Designing a minibinder for a Bifidobacterium plasmid activator

The surface this binder covers is made of strands rich in methionine and other nonpolar side chains, with lysines and arginines alongside. It belongs to the plasmid replication, integration and excision activator from Bifidobacterium.

The target sequence, possibly one domain of the protein: MVMAMTPVDVQRFGSLSVVAVMPDERDGQQKTDKRSGLPRWRVQALRQPVDGARAQLIYISVPSATPPSFPPMTLIDPVGLVAIDWAMNGSHGLSYMADAVREA

The starting binder, a helical design of 78 residues: NYYEILLKYFSEEDQERFFNLLERLVEEKGISDYDDDGIKAAIREILKTGGFKLPEGTSMDKLVDIFYAIYIFVLDAQ

Every structure and binding outcome here is computed, not measured. Each candidate makes one or more swaps in the incumbent, the best binder so far.

What happens if we swap tyrosine 68 to serine, in helix 4? The predicted effect is neutral. A hydrogen bond to target Lys34 disappears and nothing steady replaces it, so that bond seems dispensable. The start remains the incumbent.

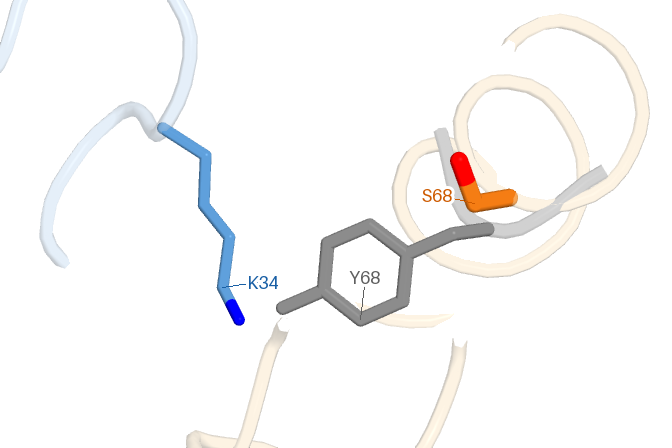
Tyrosine 68 to serine beside target Lys34, with the old side chain gray, the new one orange and target residues blue. The close-ups each come from a single predicted structure, whose polar contacts are dashed; the text goes by what most predictions agree on, which may be fewer bonds.

How about tyrosine 71 to glutamate, in the same helix? This is predicted to diminish binding, and is dropped. The ring rests against target Met1 and Met88, whereas the glutamate version cannot be placed reliably. A charge probably suits those greasy neighbors poorly.

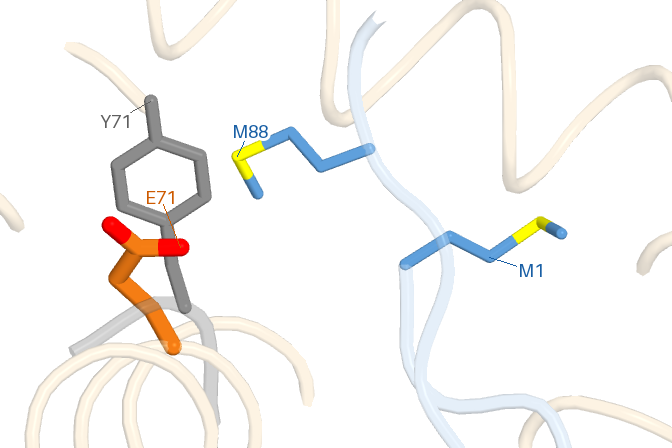
Tyrosine 71 to glutamate, with target Met1 and Met88.

And tyrosine 68 to glutamate? Computed binding is about unchanged, so the incumbent stays. A salt bridge replaces the hydrogen bond to target Lys34, but neither interaction appears to add much.

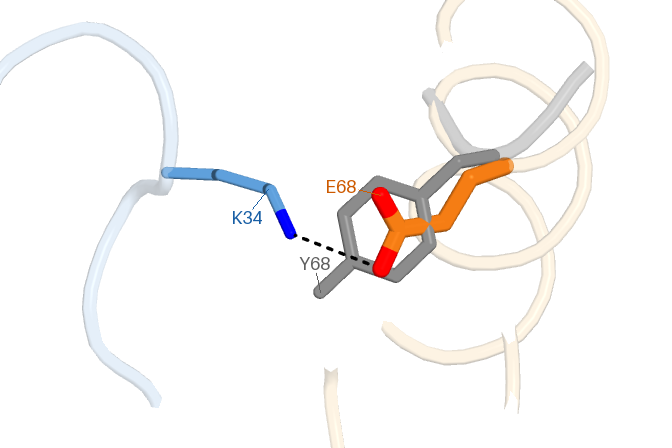
Tyrosine 68 to glutamate, with target Lys34.

Does isoleucine 72 to lysine, also in helix 4, matter? It is computed to be neutral and is not kept. Both side chains lie against target Lys34, lysine's hydrocarbon stem perhaps standing in for isoleucine.

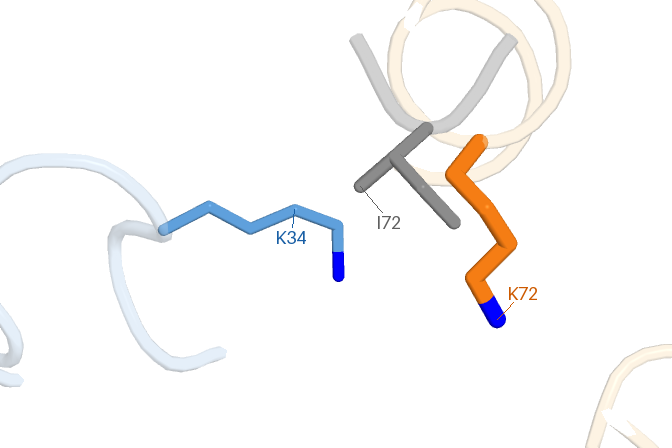
Isoleucine 72 to lysine, with target Lys34.

What of alanine 77 to asparagine, at that helix's end? We get no clear predicted change, and no new incumbent. Alanine touches target Ile84 and makes a backbone hydrogen bond to Ser95; asparagine hydrogen-bonds to Lys31 and Ser95. The binder shifts, gaining contact with target Met5 and Met97 while losing some with Met1 and Lys34, possibly an even trade.

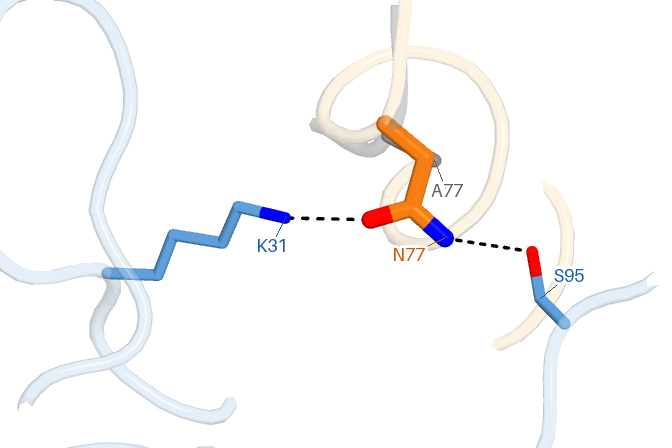
Alanine 77 to asparagine near target Lys31 and Ser95, with the old binder overlaid on the new pose.

Suppose we swap leucine 7 to tyrosine in helix 1 and glutamate 12 to valine in helix 2? The predicted effect is strongly positive, and this becomes the incumbent. Neither old residue holds a steady contact. In a shifted pose, Tyr7 lies on target Met5, Pro7 and Val82, while binder Val12 and Gln15 meet target Ala4. Covering this nonpolar patch plausibly outweighs contacts lost at target Met1 and Arg26, though neither swap can be credited alone.

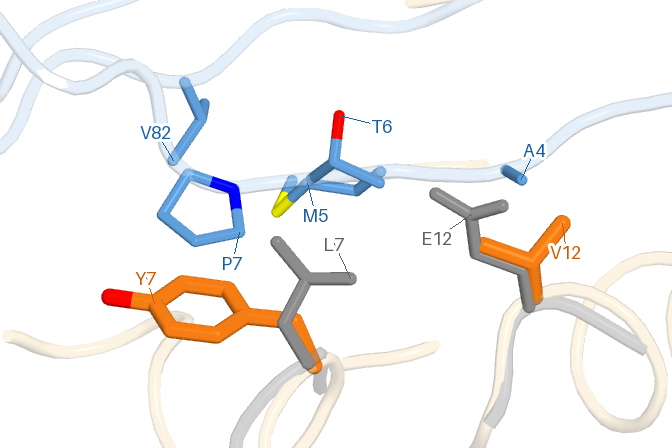
Leucine 7 to tyrosine and glutamate 12 to valine near target Ala4, Met5, Pro7 and Val82, with the old binder overlaid on the new pose.

What follows from tyrosine 71 to aspartate with aspartate 76 to isoleucine, both in helix 4? This candidate is expected to be a weaker binder and is set aside. As the pose moves, position 71 trades target Met1 for a salt bridge to Lys34, and position 76 leaves target Arg26 and Lys31 for Trp86 and Met88. An acid at 71 is again suspect, but either swap may be responsible.

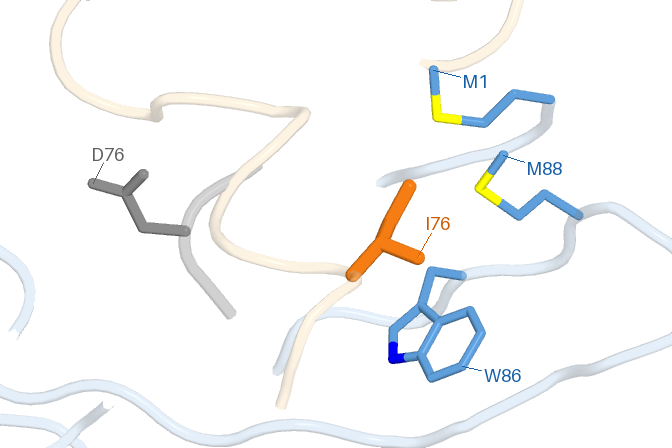
Aspartate 76 to isoleucine near target Met1, Trp86 and Met88, with the old binder overlaid on the new pose.

How does tyrosine 7 to tryptophan fare alongside glutamine 15 to leucine, in helix 2? The pair is computed to be highly unfavorable, so the incumbent stands. Tryptophan keeps target Pro7 and Val82 but loses Met5. Leucine only grazes target Met3, giving up glutamine's contact with Ala4 and hydrogen bond to the Met5 backbone. Binder Val12 also loses target Ala4. Fit seems to count for more than greasiness.

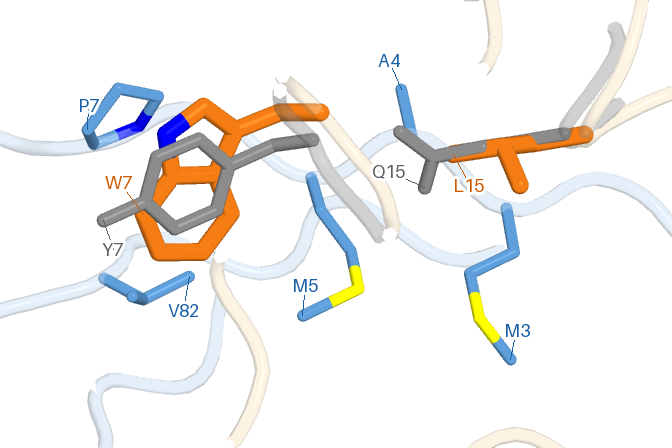
Tyrosine 7 to tryptophan and glutamine 15 to leucine, with target Met3, Ala4, Met5, Pro7 and Val82.

What does valine 74 to isoleucine do in helix 4? Predicted binding stays level, and valine is retained. The larger side chain adds target Met1 and Ile84 to Met3 and Trp86, so extra contacts need not bring a gain.

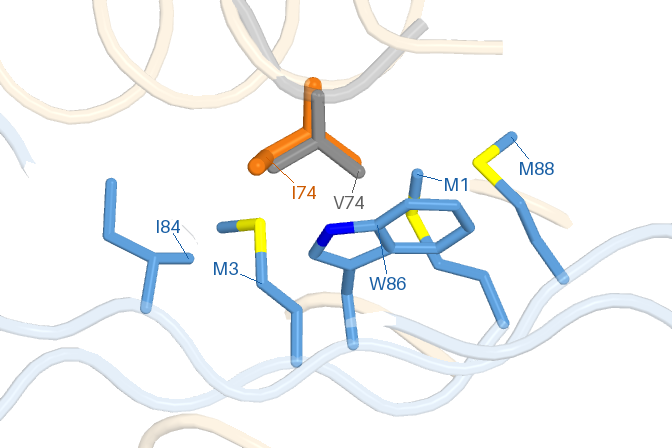
Valine 74 to isoleucine, with target Met1, Met3, Ile84 and Trp86.

And asparagine 1 to serine, in the binder's opening loop? It is predicted to boost binding and carries forward. Both residues hydrogen-bond to target Asp99, so the contacts leave the gain unexplained.

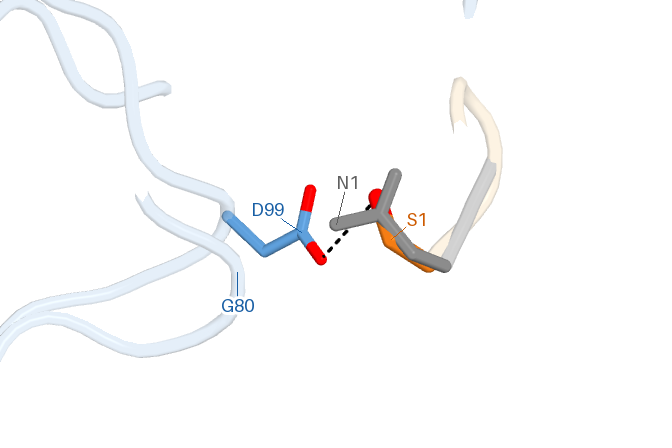
Asparagine 1 to serine, with target Gly80 and Asp99.

What if we combine tyrosine 2 to histidine, in that loop, with isoleucine 72 to aspartate and alanine 77 to glutamine? The trio is computed to be favorable and joins the incumbent. His2 keeps contact with target Arg35 and adds hydrogen bonds to it and Asp99. Asp72 stays against target Lys34 and forms a salt bridge with Lys31, as does binder Asp76. Gln77 keeps target Trp86 and hydrogen-bonds to Ser95. Better polar pairing may be the reason, though no swap is isolated.

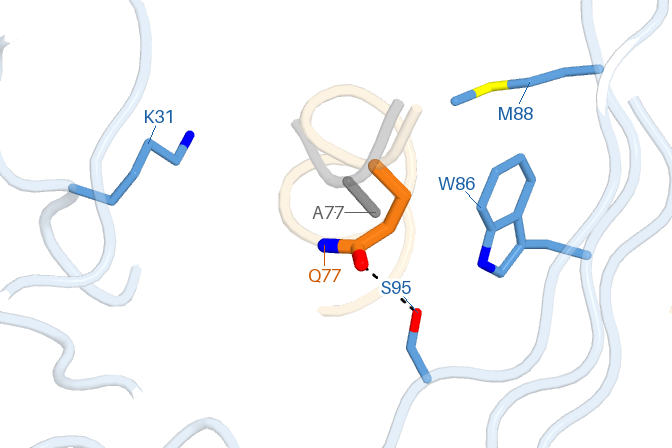
Alanine 77 to glutamine, with target Lys31, Trp86, Met88 and Ser95.

Where do histidine 2 to aspartate and glutamine 78 to threonine, at opposite ends of the binder, leave us? Expected binding is much the same, and neither is adopted. Asp2 still touches target Arg35 but loses histidine's hydrogen bonds. Thr78 settles against target Trp86 and Met88, where glutamine only brushes Trp86. Loss and gain may cancel.

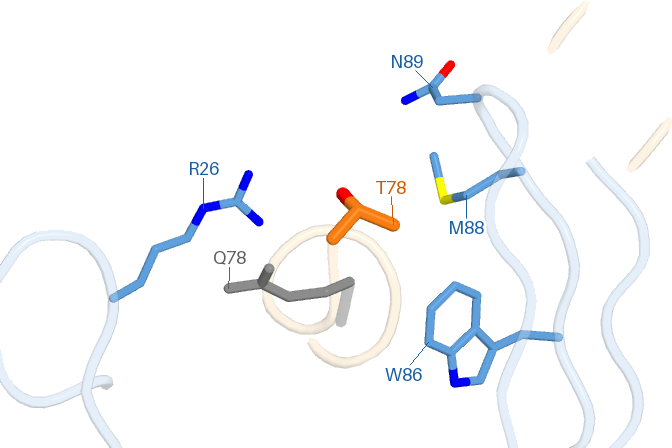
Glutamine 78 to threonine, with target Arg26, Trp86, Met88 and Asn89.

How about serine 1 to threonine, tyrosine 7 to aspartate and valine 74 to proline? The predicted effect is strongly negative, and the candidate is discarded. The old residues touch target Gly80, the patch around Pro7, and Met3, Trp86 and Met88, respectively; the new design has no dependable placement. Charge on a nonpolar patch and proline in a helix are both plausible causes.

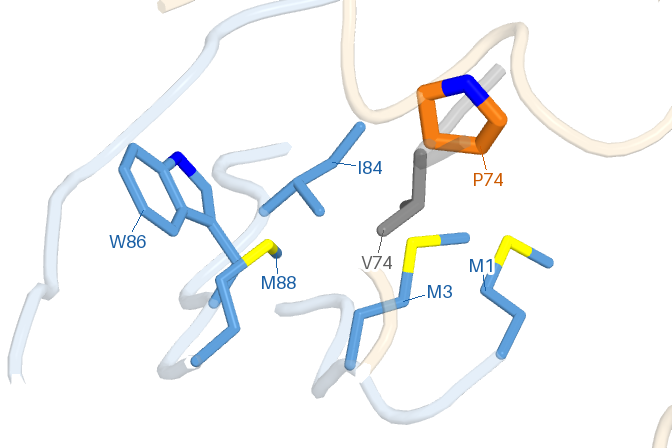
Valine 74 to proline, with target Met3, Trp86 and Met88.

What comes of glutamate 16 to arginine in helix 2, with aspartate 33 to tyrosine in a loop? The result is expected to be a stronger binder and takes over as incumbent. Arg16 stays on target Val2 and, though a backbone hydrogen bond with Met3 goes, gains a salt bridge to Asp85. Neither residue at 33 has a steady target contact, which points to the charge pair without proving it.

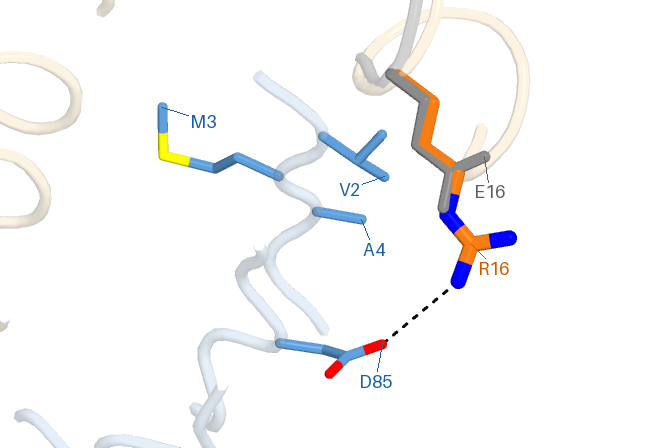
Glutamate 16 to arginine, with target Val2, Met3, Ala4 and Asp85.

And alanine 69 to aspartate with isoleucine 70 to leucine, in helix 4? Together they are predicted to boost binding, and both are kept. Position 69 lets go of target Lys34 and Arg35, while position 70 keeps target Met3 and Met5 and exchanges Met97 for Ile84. Binder Leu22, Tyr33 and Asp72 gain target Met1, Met88 and Arg26 respectively, as the opening loop loses contacts. The benefit may lie in this wider adjustment.

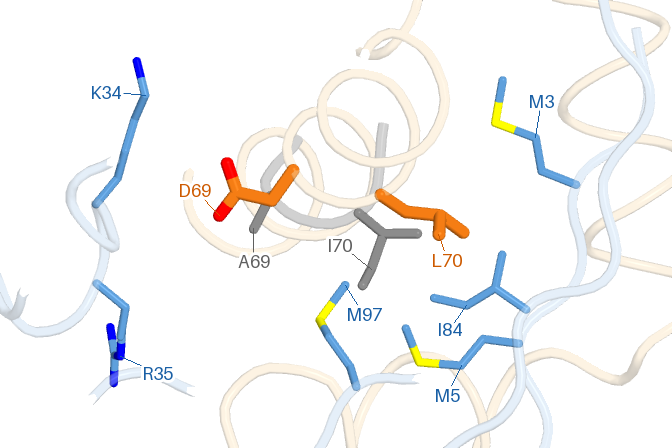
Isoleucine 70 to leucine and alanine 69 to aspartate, with target Met3, Met5, Lys34, Arg35, Ile84 and Met97.

What would glutamine 15 to phenylalanine and asparagine 20 to valine do in helix 2? They are predicted to diminish binding sharply and are rejected. Phe15 touches target Ala4 and Met5 but cannot make glutamine's hydrogen bond to the Met5 backbone. Position 20 only skims target Met1 either way, so suspicion falls on the missing bond.

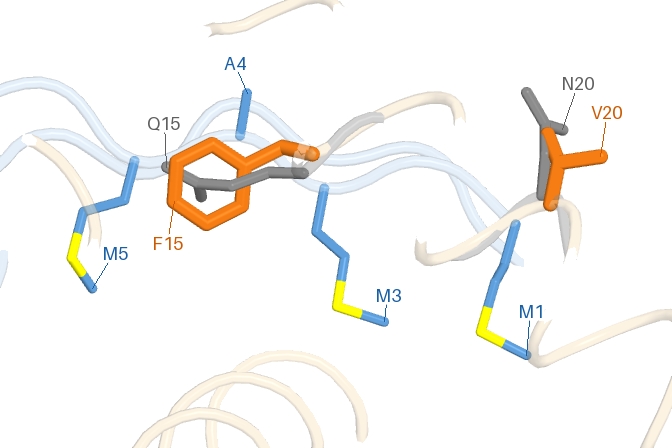
Glutamine 15 to phenylalanine and asparagine 20 to valine, with target Met1, Met3, Ala4 and Met5.

How do arginine 16 to valine and glutamate 23 to tyrosine fare in that helix? The combination is computed to be very unfavorable, and the incumbent holds. The pose shifts, with Val16 on target Met5, Pro7 and Val82 and the salt bridge to Asp85 gone. Tyr23 keeps glutamate's contacts with target Met1 and adds Met3, but binder Leu22, Tyr33 and Leu70 each lose a contact. The lost charge pair and the displacement may both contribute.

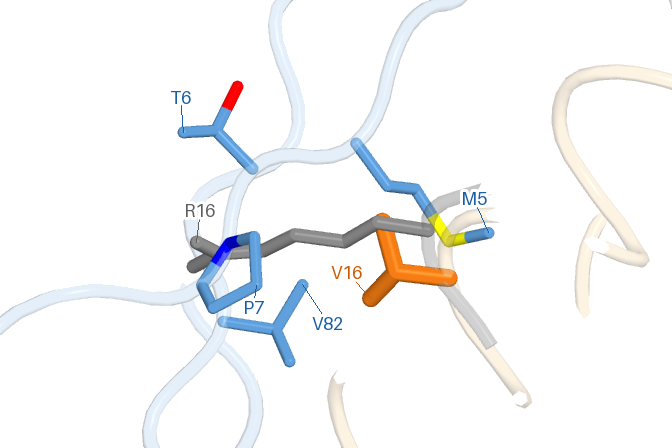
Arginine 16 to valine near target Met5, Thr6, Pro7 and Val82, with the old binder overlaid on the new pose.

The best design therefore carries Ser1, His2, Tyr7, Val12, Arg16, Tyr33, Asp69, Leu70, Asp72 and Gln77. Its interface is modelled with confidence, and it is expected to be a far stronger binder than the start.

Its sequence: SHYEILYKYFSVEDQRRFFNLLERLVEEKGISYYDDDGIKAAIREILKTGGFKLPEGTSMDKLVDIFYDLYDFVLDQQ

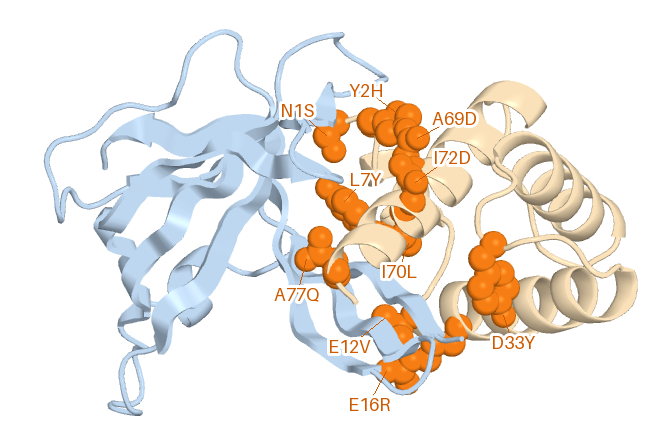
The final complex, with the target pale blue, the binder pale orange and side chains that differ from the start as orange spheres.

So what does this target want? The predictions favor well-fitted nonpolar cover for its strands: binder Tyr7 on target Met5, Pro7 and Val82, binder Val12 on target Ala4, and binder Leu70, Tyr71, Phe73 and Val74 across the target's methionines, Ile84 and Trp86. They also favor specific polar partners: glutamine at 15 for the target's Met5 backbone, arginine at 16 for its Asp85, acids at 72 and 76 for its Arg26 and Lys31, and glutamine at 77 for its Ser95. Binder position 68 appears tolerant.

The predictions argue against acids at 7 or 71, tryptophan at 7, proline at 74, and nonpolar replacements at 15 or 16. Most of these preferences come from combined swaps, so their assignment to single positions remains an inference.